User: My target is a DUF1439 domain-containing protein from Comamonadaceae: MNGTRRQWWRLAAAGGLLLAGCAALPPGPRTVDIPEARLARMLATRFPLDHRVMALLDVSLTQPRLRLLPQDNRIQTELRYALGMLGAGTRRVEGEMVLSYGLRYEPSDRSVRLKDVRVERFDVPGAPERADRMSRLGSAVTEALVRDAVIHHFKPEELQAGQGWVYEPGEPEIVPGGLRVTLTPVRP

The starting design is a 64-residue minibinder: SIEELKKEYKKAFKRVLKLIAKFFKALRKHGGDEDNPEVKKLRKKLKKAIEYYFDSGDELEAAQ

Where do they meet?

Advisor: Every structure and outcome here is predicted, and none comes from measurement. The binder's two helices cover a site of target helices and strands. From helix 1, Y9 and F13 rest on target R133 and R136, while I20, F23 and F24 cover a hydrophobic patch including target V53, A140 and L145. From helix 2, I50 and F54 meet target L137, and Y53, G57 and D58 gather around target R133. Each candidate is compared with its parent, the best design so far.

User: My colleague thinks D58N binds more poorly than the parent. Is that true?

Advisor: No, predicted binding is comparable. The salt bridge from helix 2 to target R133 becomes a hydrogen bond, suggesting that a neutral polar partner suffices here. The parent stays.

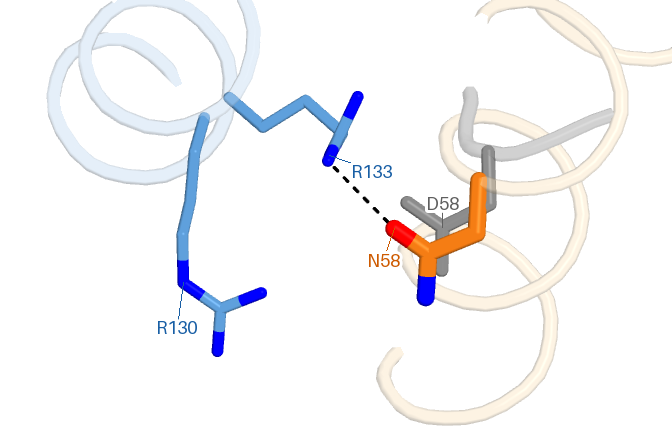
D58N is shown near target R130 and R133, with the old side chain gray, the new one orange and target residues blue. Throughout, dashed lines are the polar contacts of just the one model drawn; the text goes by what most predictions agree on, which may be fewer bonds.

User: Should I expect I20K to leave binding intact, or alter it?

Advisor: Expect it to become far worse. I20 in helix 1 lies against target A140, whereas the lysine candidate cannot be placed reliably on the target. A charge probably suits this hydrophobic patch poorly, and I20 stays.

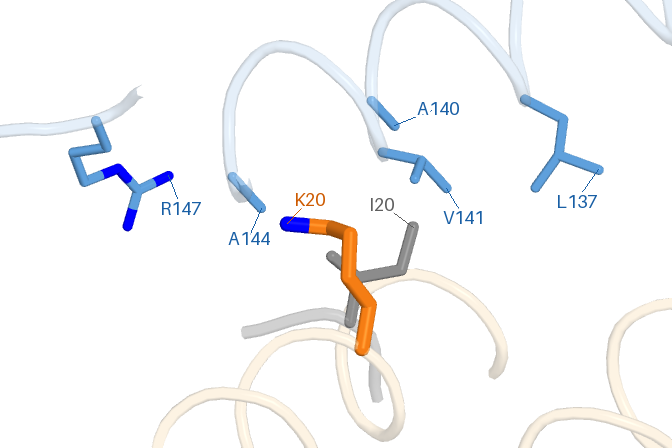
I20K is shown with target L137, A140, V141 and A144.

User: Does F54Y disrupt association with the target?

Advisor: Yes, association is predicted to weaken. F54 in helix 2 nestles among target M85, R133, M134 and L137. Tyrosine keeps the M85 contact and has a backbone hydrogen bond to R133, but loses the other packing. Its hydroxyl may fit badly in this largely nonpolar pocket, so F54 remains.

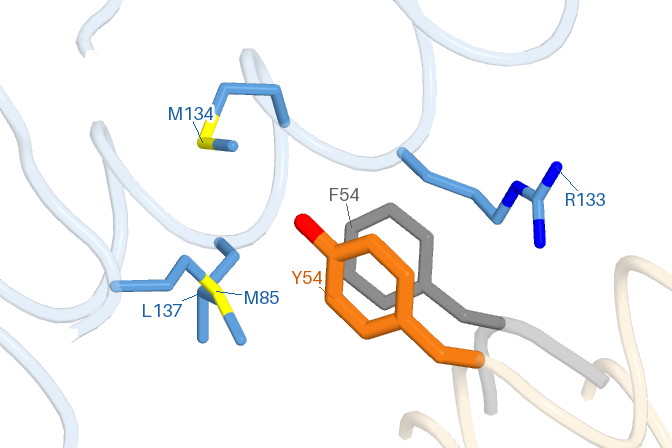
F54Y is shown among target M85, R133, M134 and L137.

User: Which better describes Y9F, a stronger binder than the parent or a weaker one?

Advisor: A stronger binder, by prediction. Both rings lie against target R133 from helix 1, so the contacts do not explain why removing the hydroxyl helps. This candidate becomes the parent.

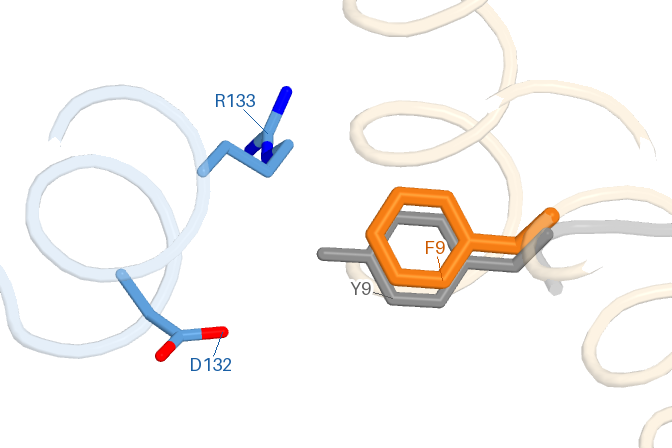
Y9F is shown beside target D132 and R133.

User: Suppose G57E is introduced. What happens to binding?

Advisor: It is predicted to weaken greatly. In this parent, G57 in helix 2 only grazes target R133. Glutamate adds packing and a salt bridge there, but binder Y53 loses its hydrogen bond to that arginine's backbone, and binder F54 loses contact with target M134 and L137. The new side chain seems to unsettle its neighbours, and it is not kept.

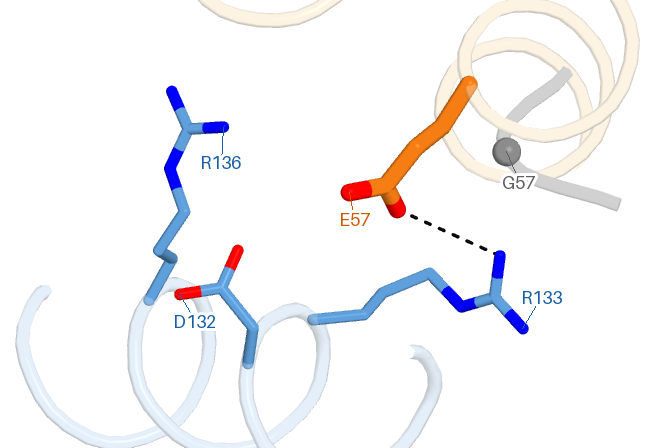
G57E is shown with target D132, R133 and R136.

User: Is E61S a poorer binder than the parent, as my colleague suspects?

Advisor: No, modelled binding is similar. E61 in helix 2 touches target E129 and, in this parent, forms a salt bridge with target R133. Serine hardly reaches either, so that bridge appears dispensable. The parent is unchanged.

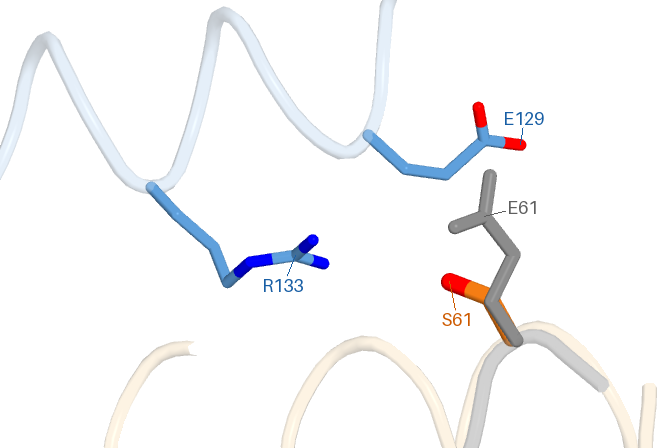
E61S is shown near target E129 and R133.

User: Should I expect R43G to preserve binding or shift it?

Advisor: Expect a shift for the better. R43 in helix 2 leans on target loop residue M54, which glycine scarcely touches. Binder I20 gains contact with target V141, while binder F24 and L46 lose target V53 and M54, respectively. Glycine usually destabilizes helices, but removing the long side chain may let the binder settle differently. R43G is carried forward.

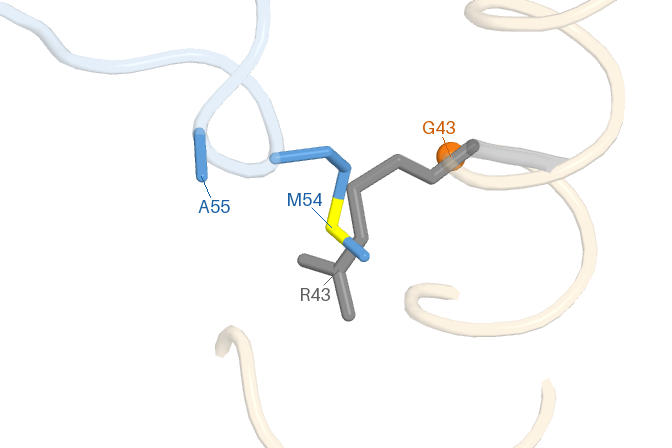
R43G is shown beside target M54 and A55.

User: Does E61H disrupt association?

Advisor: No, computed association is essentially unaffected. Histidine still touches target E129, giving up both glutamate's like-charge encounter with it and the salt bridge to target R133. Those effects may cancel, as they might with serine. E61 stays.

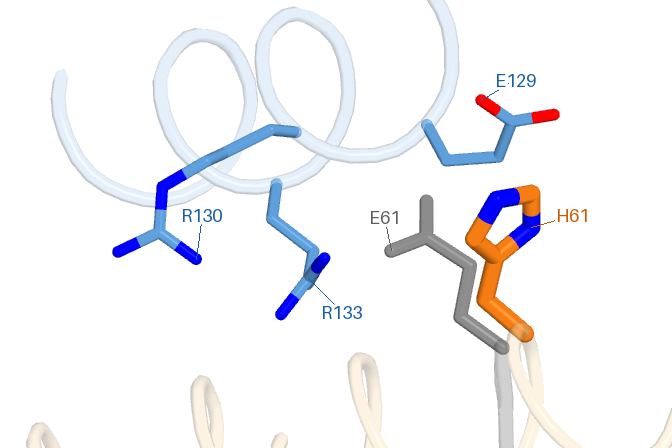
E61H is shown with target E129, R130 and R133.

User: Is a candidate with K44F, Y53Q and E61R stronger or weaker than the parent?

Advisor: Far weaker, in the prediction. None of the new helix 2 residues holds a steady target contact. Before, K44 brushes target M54, Y53 packs against target R133 and hydrogen-bonds to its backbone, and E61 pairs with its charge. Binder I50 also loses target L137, and binder F54 loses target R133. New contacts from binder F24, R28 and E34 apparently fail to compensate. No single change can be blamed, and none is kept.

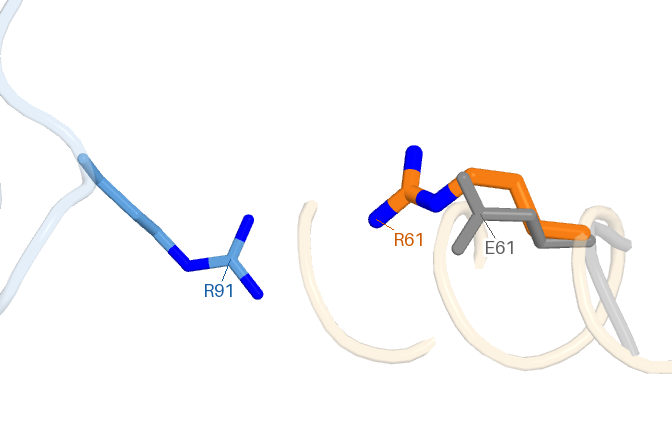
E61R is shown near target R91, with the old binder laid onto the new pose.

User: Suppose R28K, Y53Q and G57L go in together. What happens?

Advisor: Predicted binding falls sharply. R28 in helix 1 sits near the like charge of target R147, while lysine just skims target R147 and D148. In helix 2, Q53 loses tyrosine's hold on target R133, and L57 meets target R130. The pose shifts, and binder I50 and F54 again lose target L137 and R133. Y53Q is shared with the previous candidate, making it a suspect, but it is not isolated. The parent stands.

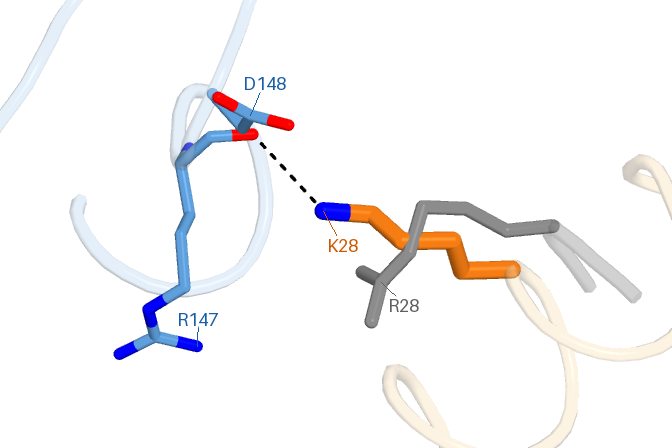
R28K is shown beside target R147 and D148.

User: My colleague thinks combining F13W, F23Y and K47S gives poorer binding. Is that so?

Advisor: No, it is predicted to bind more strongly. In helix 1, the larger W13 keeps phenylalanine's contact with target R136 and also reaches target L137 and A140. Y23 still touches target V53, adding packing and a hydrogen bond with target H51. In helix 2, S47 touches target L56 as lysine does, while Y53 loses its hydrogen bond to the target backbone. Broader aromatic coverage may explain the gain, though the credit cannot be divided. All three changes enter the parent.

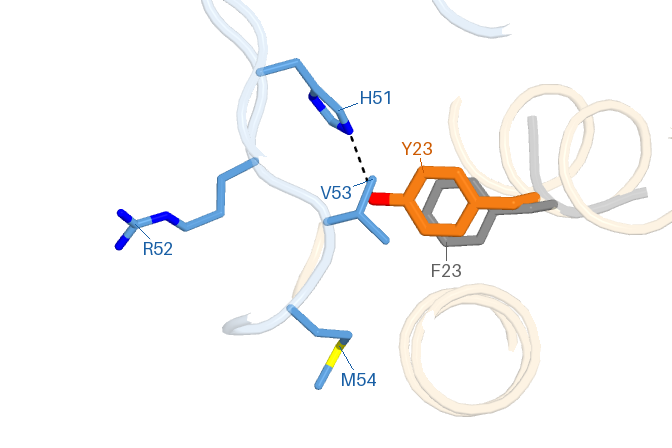
F23Y is shown with target H51, R52, V53 and M54.

User: Should I expect K40R to leave binding intact, or alter it?

Advisor: Expect it to stay intact. Either positive side chain at this helix 2 position only brushes target M54. K40 is retained.

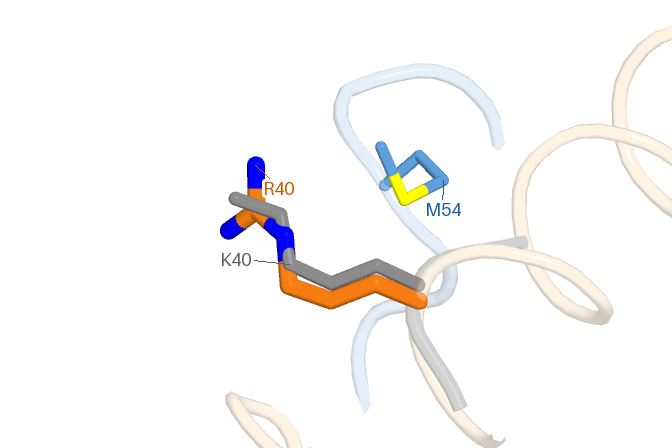
K40R is shown near target M54.

User: Does K7Q disrupt association?

Advisor: No, predicted association is about the same. Neither residue at this helix 1 position makes lasting contact with the target, and the parent stays.

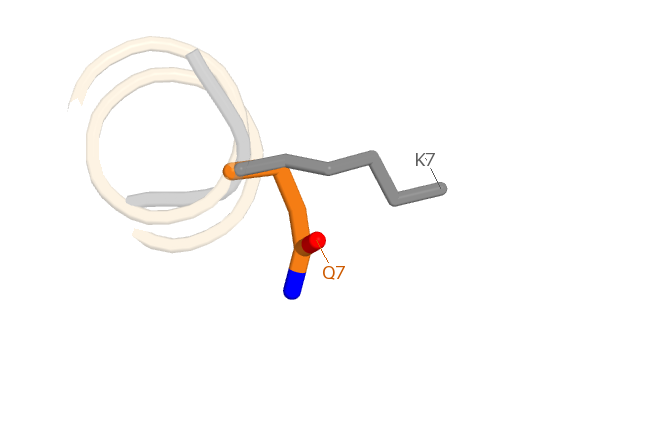
K7Q is shown with no target residue close enough to draw.

User: Does E51I make a stronger binder or a weaker one?

Advisor: Neither, as modelled binding is equivalent. Both side chains rest on target L56 from helix 2, so extra hydrophobicity appears to add little here. E51 remains.

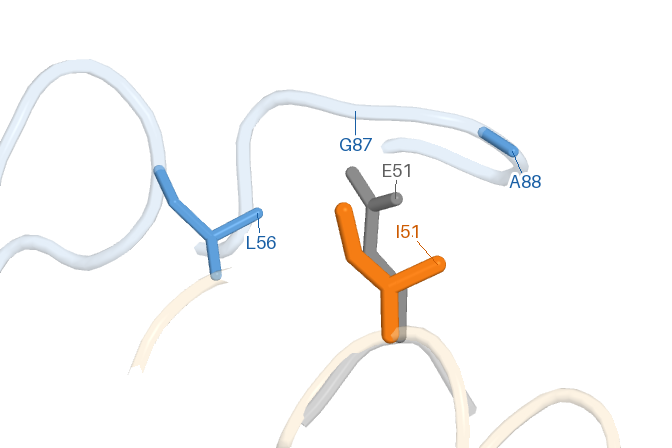
E51I is shown with target L56, G87 and A88.

User: Suppose G57W is introduced. How does binding respond?

Advisor: It is expected to weaken. Where glycine hardly meets target R133, tryptophan presses against target D132 and R133. However, binder W13 loses target A140, binder E61 loses target E129, and binder F54 loses its backbone hydrogen bond to target R133. As with glutamate, filling this space seems to disturb other contacts, although size alone cannot explain why glutamate fares worse. G57 stays.

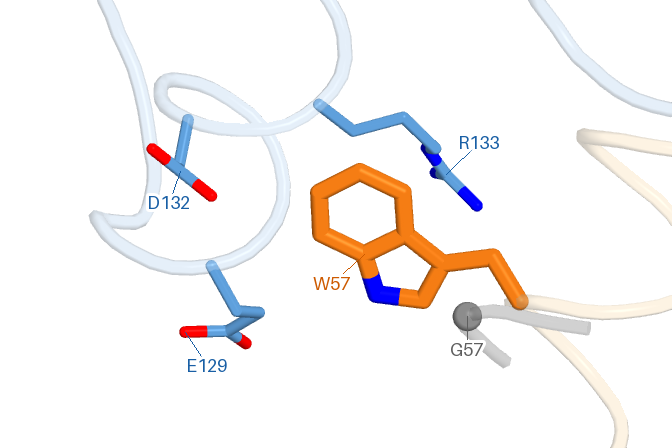
G57W is shown beside target E129, D132 and R133.

User: Is it true, as my colleague believes, that K40R, K48A and E51I together weaken binding?

Advisor: No, predicted binding is comparable. All three lie in helix 2 and keep their contact pattern: position 40 grazes target M54, position 48 has no steady partner, and position 51 touches target L56. None is adopted.

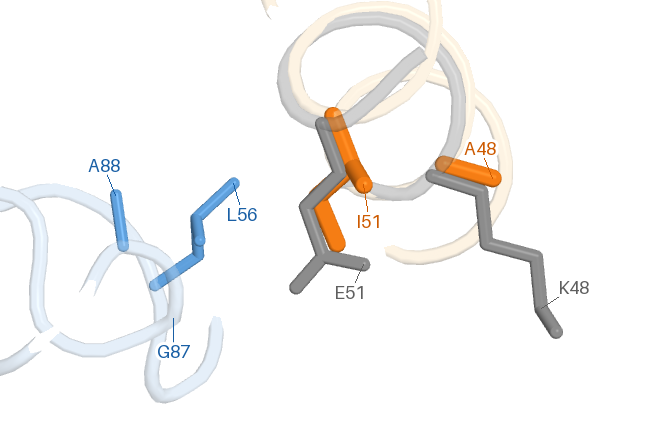
E51I and K48A are shown with target L56, G87 and A88.

User: Which design is best overall?

Advisor: It carries Y9F, F13W, F23Y, R43G and K47S, and is predicted to bind far better than the start, with a confidently modelled interface: SIEELKKEFKKAWKRVLKLIAKYFKALRKHGGDEDNPEVKKLGKKLSKAIEYYFDSGDELEAAQ

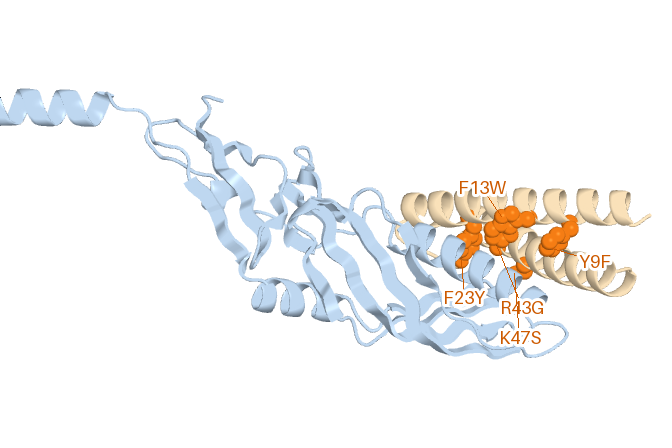
The final complex is shown with the target pale blue, the binder pale orange and side chains that differ from the start as orange spheres.

User: What does this target want from a binder?

Advisor: The predictions favor a hydrophobic core: binder I20 and F24 over target A140, V141, A144 and L145, and binder I50 and F54 against target M85 and L137. Around it they favor aromatics, with binder F9 and Y53 on target R133. Binder W13 along the target helix and Y23 hydrogen-bonded to target H51 are favored as a set with S47. Glycine is preferred to arginine at binder position 43, and to the larger residues tried at 57.

Binder D58 and E61 pair with target arginines, but asparagine at 58, or serine or histidine at 61, serves about equally. Binder positions 7, 40, 48 and 51 tolerate the changes tried. The predictions disfavor lysine at 20, tyrosine at 54, both combinations containing Y53Q, and new contacts that come at the expense of the binder's fit around F54.